Designing a minibinder against TsaE

A tyrosine, flanked by a leucine and a methionine, marks the middle of the strand that forms this site. The target is TsaE, a tRNA threonylcarbamoyladenosine biosynthesis protein from a Saprospiraceae bacterium, and the binder has 68 residues. All structures and binding outcomes here are model predictions, with no assay behind them.

Target sequence: MKITEMLEVSLYMIKTYTICSVAEMHALPARLVEDFPGSTVWLLSGDLGAGKTTLVQGLAQHLHAADLVTSPTFSIVQPYLLPEDRWLYHLDLYRLKSAEEAIEIGIEDYLDSGEWCVVEWPELIEPWWLSGYLRLEIRIKTDGCREVSGQLVTLD

Starting binder: SSAREIVLRAIAQNLPRVRDVAEEAAELGLDMRIALKINGRFFGPFTVEEMEEMLREVEEELEAEAQQ

Predicted complex (target, then binder):
Amino acid sequence: MKITEMLEVSLYMIKTYTICSVAEMHALPARLVEDFPGSTVWLLSGDLGAGKTTLVQGLAQHLHAADLVTSPTFSIVQPYLLPEDRWLYHLDLYRLKSAEEAIEIGIEDYLDSGEWCVVEWPELIEPWWLSGYLRLEIRIKTDGCREVSGQLVTLD
Amino acid sequence: SSAREIVLRAIAQNLPRVRDVAEEAAELGLDMRIALKINGRFFGPFTVEEMEEMLREVEEELEAEAQQ
């Protein structure tokens, strides 16, 4: 049944960063926290080798994580203890095959926890549930630098 | 209608919200951009200055219509 024509409008605030070294990638999270204050759910996209894990290591360092950032190859969720008993959850969804697997690991509980969450390979979860988050995309440029775009997603 | 007309109409129909977003973007810095997704189609990204210009154009048109 169609009563009136609906106009759907979504608004996106976007900022881009040019990153040309590992050191710059490590430092980027401090800039992102300053530029997008209050956003603690980060969805991080980029090809393999683009620098996603390096960015997470930089965020963990900026937040004063107690543990060394370790390889995520054997765990989907890597918790890092922060000062004052807070947490950074590094989630890597690369190996998940379905949204049902994400539900099984309790991904919504992590995202709604109020703790820091960074999700690598977020494509599986992004289409079906959107609440406030920062979308980060790392693109490898032809000169070898990265262009990182930060997009604050707000929904109506 | 043209892409610009589509954007201006969307701004007019969402004026308080678009104005608030443009003000927030300006506060965050001149290198911020604003994009609109209108019925599934992306427009922009626009600079804050471009968005402010479109806001002024919409506001002037609405004010002129109110005088009729």

The binder's first strand pairs with the target's through backbone hydrogen bonds, joining binder R33, A35, K37 and N39 to target I14, Y12, S10 and E8, respectively. Its first helix covers target L7, L11 and M13. Each candidate makes replacements in the parent sequence, the best binder so far, and is compared with it.

Candidate 1. Modeling suggests that, upon V21I, the binder loses affinity for the target. Binder V21 lies in the first helix against target L11 and M13, and with isoleucine there the complex cannot be modeled reliably. One extra carbon may be too much for this hydrophobic space. The parent sequence stays.

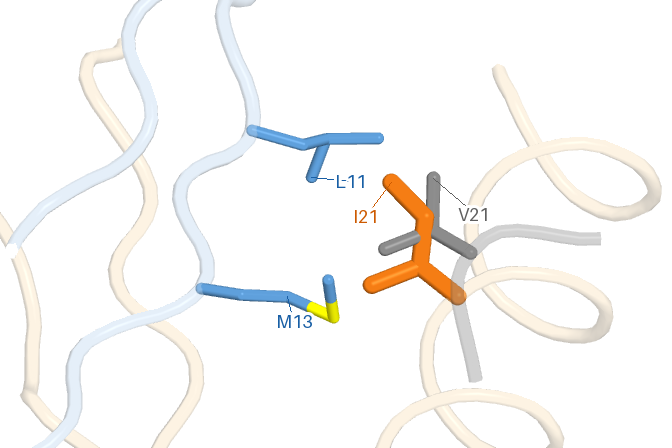
V21I beside target L11 and M13, with the old side chain gray, the new one orange and target residues blue. In every panel, a dashed line is a polar contact in that particular model; only those that persist from model to model count as bonds in the text.

Candidate 2. L28I, D31W and M32F together are expected to weaken binding. In the parent sequence, helix residue L28 grazes the target, loop residue D31 forms a salt bridge with target K15, and M32 meets target M13, K15 and F36. No dependable complex emerges for the candidate. Losing the charge pair or the flexible methionine could explain this, and all three replacements are dropped.

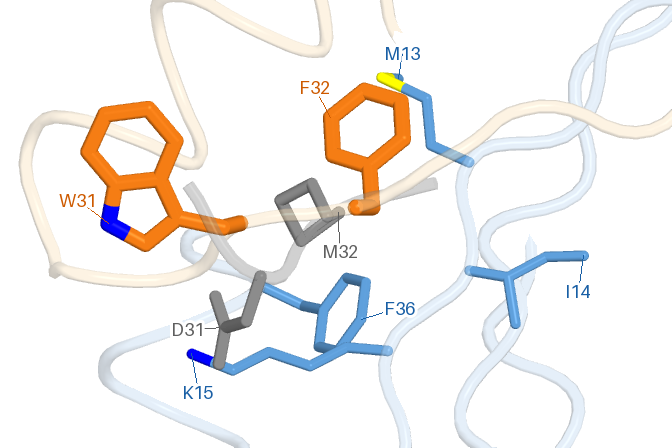
M32F and D31W, laid onto the parent pose, near target M13, I14, K15 and F36.

Candidate 3. Provided I34A is present, the binder's predicted hold on the target loosens. Binder I34, in the pairing strand, only brushes target L11 and Y12, yet shortening it leaves the binding pose uncertain. It may support the binder's own core and keep the strand in shape. Isoleucine stays.

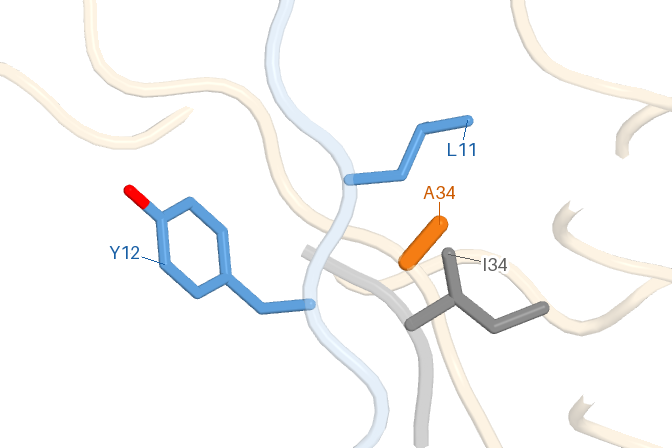
I34A, laid onto the parent pose, near target L11 and Y12.

Candidate 4. With A35T and P45V, modeling suggests that the binder loses affinity. Binder A35 pairs with the backbone of target Y12, while loop residue P45 lightly touches target I14. The candidate has no reliable pose. Threonine usually suits strands, so crowding or the loss of proline's rigidity seems likelier than poor strand formation. Neither is kept.

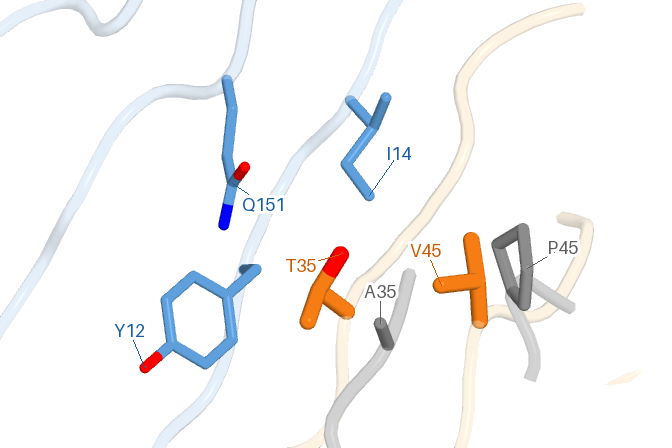
A35T and P45V, laid onto the parent pose, near target Y12, I14 and Q151.

Candidate 5. R17E is expected to leave binding about as it is. In the binder's first helix, R17 hydrogen-bonds to the backbone of target V9 and touches target L11 and D156. Glutamate keeps only the L11 contact, while binder I38 picks up target V9. The arginine's polar contacts therefore appear dispensable, or offset by that gain. The parent sequence is unchanged.

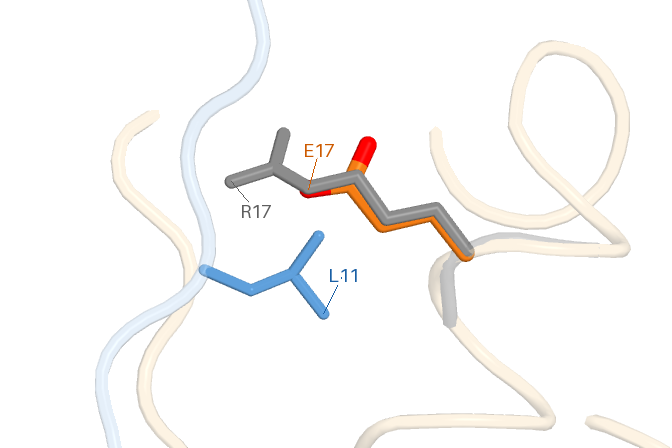
R17E beside target L11, with the old binder laid onto the new pose.

Candidate 6. Provided A3E and E24K are present, the binder's predicted hold tightens greatly. Both lie in the first helix. Position 3 has no stable target contact either way, and position 24 rests on target M13 as glutamate or lysine, so these contacts do not explain the gain. Glutamate may stabilize the start of the helix, and lysine may suit a site with acidic residues such as target D35 and D156. The pair, whose effects cannot be separated, enters the parent sequence.

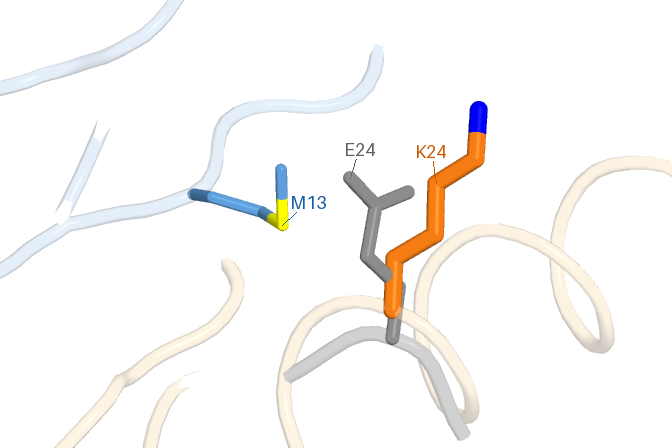
E24K beside target M13.

Candidate 7. Modeling suggests that D31F with R33Y costs the binder affinity. Phenylalanine gives up the salt bridge to target K15 and merely skims target I14, K15 and T16. Tyrosine keeps the backbone bond to target I14 and adds packing against it. That packing may not repay the lost charge pair and a largely exposed ring in the loop. Both are discarded.

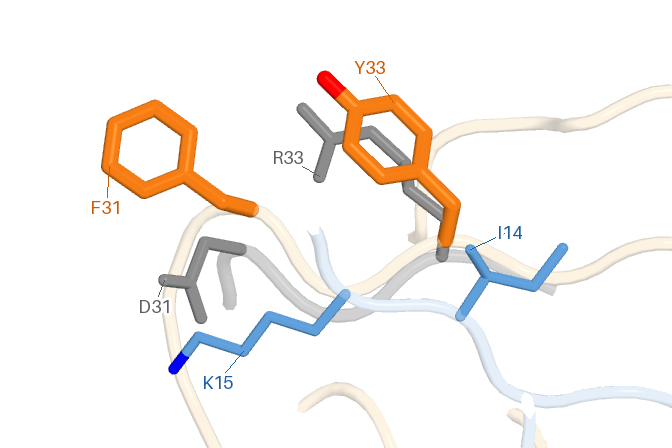
R33Y and D31F near target I14 and K15.

Candidate 8. R9H and K37L together are expected to weaken binding. In the first helix, histidine keeps arginine's contact with target L7 and adds target I3. In the strand, leucine keeps lysine's backbone bond to target S10 and its contact with target Y12. Binder I38 gains target V9, but binder F42 loses Y12. Disturbed packing around that tyrosine is one possible cause, and the parent sequence stands.

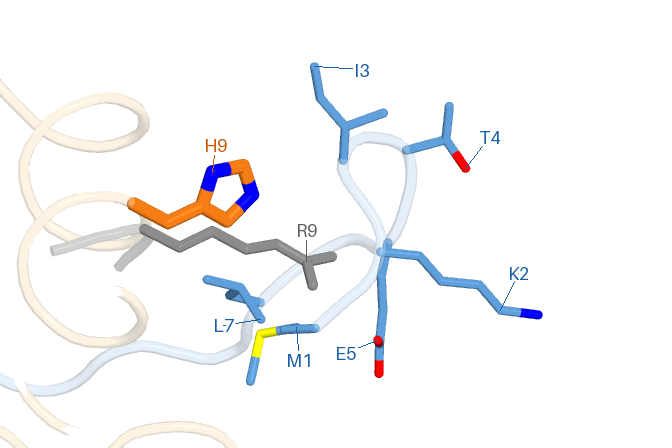
R9H near target M1 through E5 and L7.

Candidate 9. Provided A25V is present, the binder's predicted grip stays about the same. Either side chain reaches from the first helix to target M13. With valine, binder L28 loses target P37 and the salt bridge between binder D31 and target K15 disappears. This suggests some room at position 25, and that the bridge alone is not decisive. Alanine is retained.

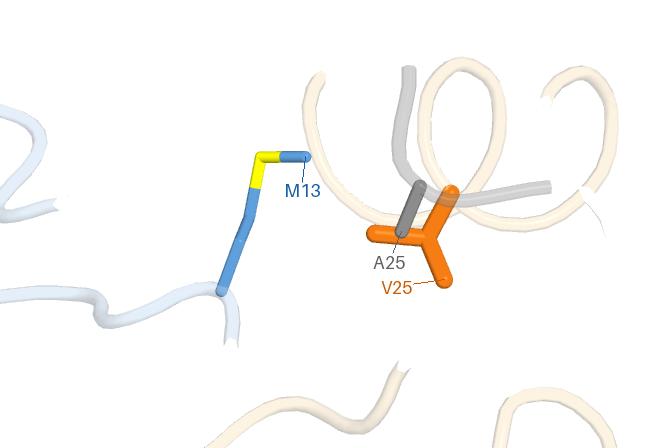
A25V beside target M13.

Candidate 10. Modeling suggests that, upon A35F, the binder loses much of its affinity. The parent's backbone pairing with target Y12 gives way to a complex that cannot be placed with confidence. A ring beside target Y12 and I14 probably obstructs the strands' approach, which would also fit the earlier result involving threonine. The replacement is dropped.

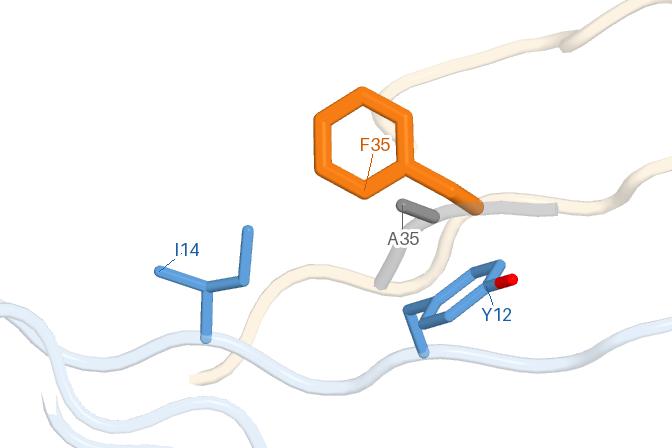
A35F near target Y12 and I14.

Candidate 11. A25G with I38M is expected to weaken binding sharply. Binder A25 covers target M13 and strand residue I38 lies against target L7, but the candidate yields no trustworthy pose. Glycine removes a methyl group and tends to destabilize helices, while methionine lacks isoleucine's strand-favoring branch. Either could be responsible, and neither is kept.

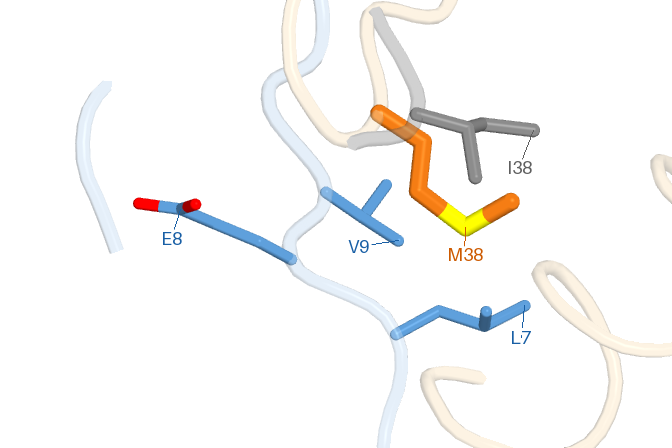
I38M, laid onto the parent pose, near target L7, E8 and V9.

Candidate 12. Provided V18F, L36Y and N39Y are present, the predicted hold loosens greatly. Binder V18 and L36 meet target L11 from helix and strand, and loop residue N39 hydrogen-bonds to the backbone of target E8. The new pose is unreliable. Two rings may overfill the space around L11, and tyrosine lacks asparagine's compact amide. The parent sequence stays.

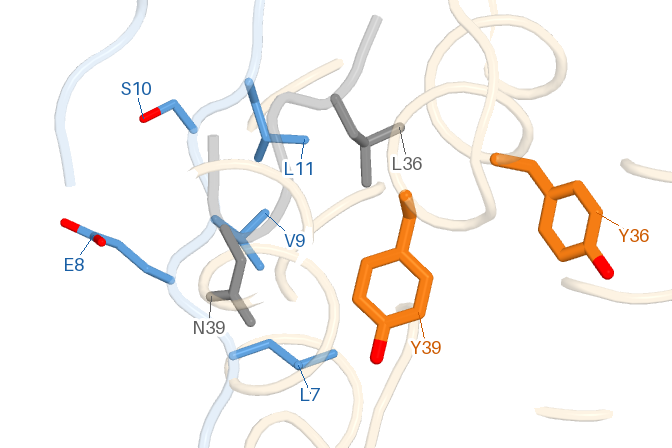
L36Y and N39Y, laid onto the parent pose, along target L7 through L11.

Candidate 13. Modeling suggests that F42W lowers the binder's affinity. From the second strand, both rings lie against target Y12, and the candidate adds a contact between binder I38 and target V9. The contacts do not account for the loss, though the larger indole may fit less comfortably. Phenylalanine remains.

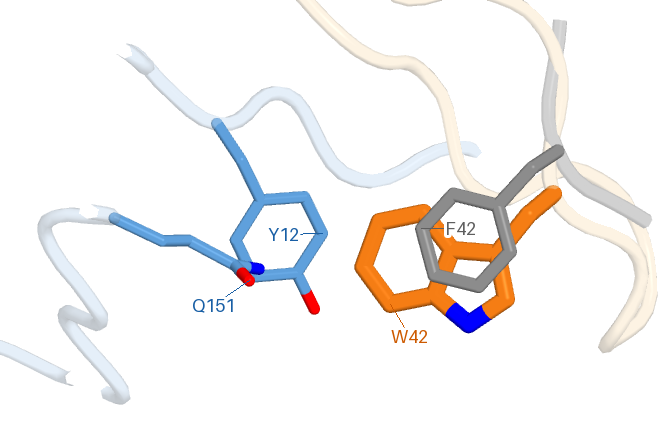
F42W near target Y12 and Q151.

Candidate 14. R17K, N39Y and F42Y together are expected to weaken binding severely. They alter the binder's contacts with target V9, L11 and D156, with E8, and with Y12, respectively, and no convincing complex results. Position 17 tolerates even glutamate, so the tyrosines are the likelier cause. N39Y also appears in candidate 12, but is never tested alone. None is carried forward.

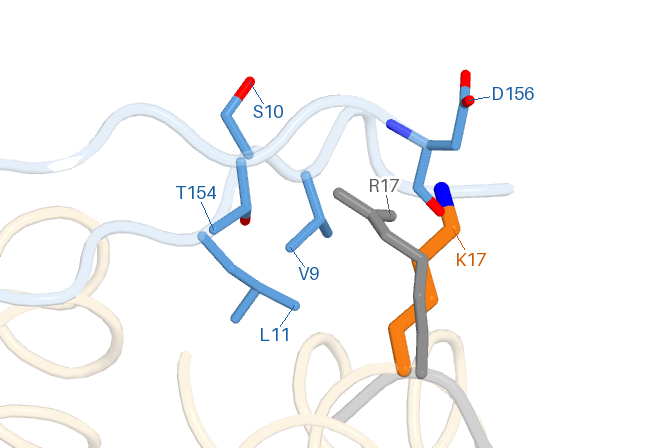
R17K, laid onto the parent pose, near target V9, S10, L11, T154 and D156.

Candidate 15. Provided V48I is present, the binder's predicted hold tightens. This position in the second helix makes no lasting target contact with either side chain, and binder M32 loses its contact with target K15. The interface offers no explanation, but isoleucine may fill the binder's own core better. V48I joins the parent sequence.

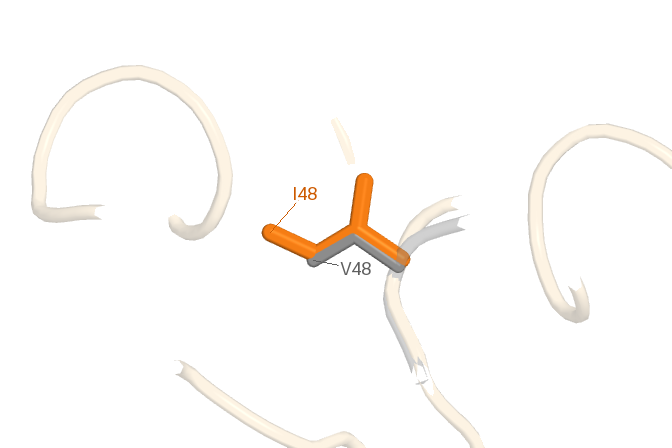
V48I, with no target residue close enough to draw.

Candidate 16. Modeling suggests that, upon L30P, F46Y and A64K, the binder gains affinity. Positions 30 and 46 lie in loops and 64 in the second helix, all without steady target contact before or after. Binder M32 regains target K15. Proline may stiffen the loop carrying M32, and the other two make the binder more polar, but credit belongs to the group. All three are kept.

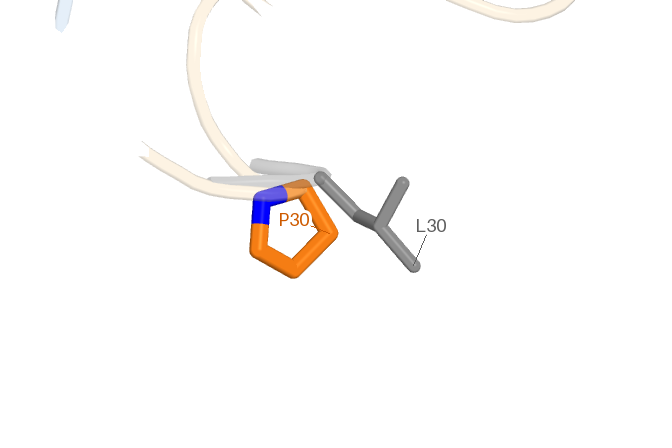
L30P, with no target residue close enough to draw.

The best design overall is candidate 16, carrying A3E, E24K, L30P, F46Y, V48I and A64K. Its interface is confidently modeled, and it is predicted to bind far better than the starting binder.

Final binder: SSEREIVLRAIAQNLPRVRDVAEKAAELGPDMRIALKINGRFFGPYTIEEMEEMLREVEEELEKEAQQ

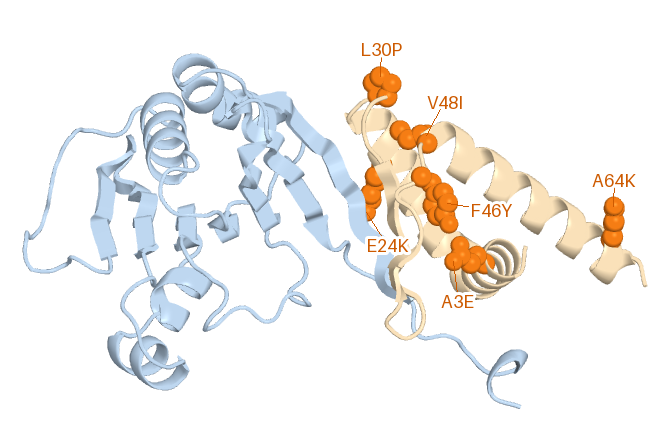
The whole final complex, with the target pale blue, the binder pale orange and side chains that differ from the start as orange spheres.

The predictions favor a binder that pairs with the target backbone from E8 to I14 through positions 33, 35, 37 and 39. They favor alanine at 35, isoleucine beside it at 34 and, less certainly, asparagine at 39. Target L11 and M13 suit modest aliphatic side chains: binder V18, V21 and L36, with alanine or valine at 25. Target Y12 suits phenylalanine at 42, accompanied by K37. At the two ends, binder R9, Q13 and I38 cover the region around target L7, and M32 nestles among target M13, K15 and F36.

The predictions argue against extra bulk at binder positions 21, 35 and 42 and against shrinking 34. Aromatic replacements at 18, 31, 32, 33, 36 and 39 also fare poorly, although only tested in combinations. The polar contacts of binder R17 and D31 appear negotiable. The modeled gains come from keeping the central packing intact while changing the binder's rim and scaffold.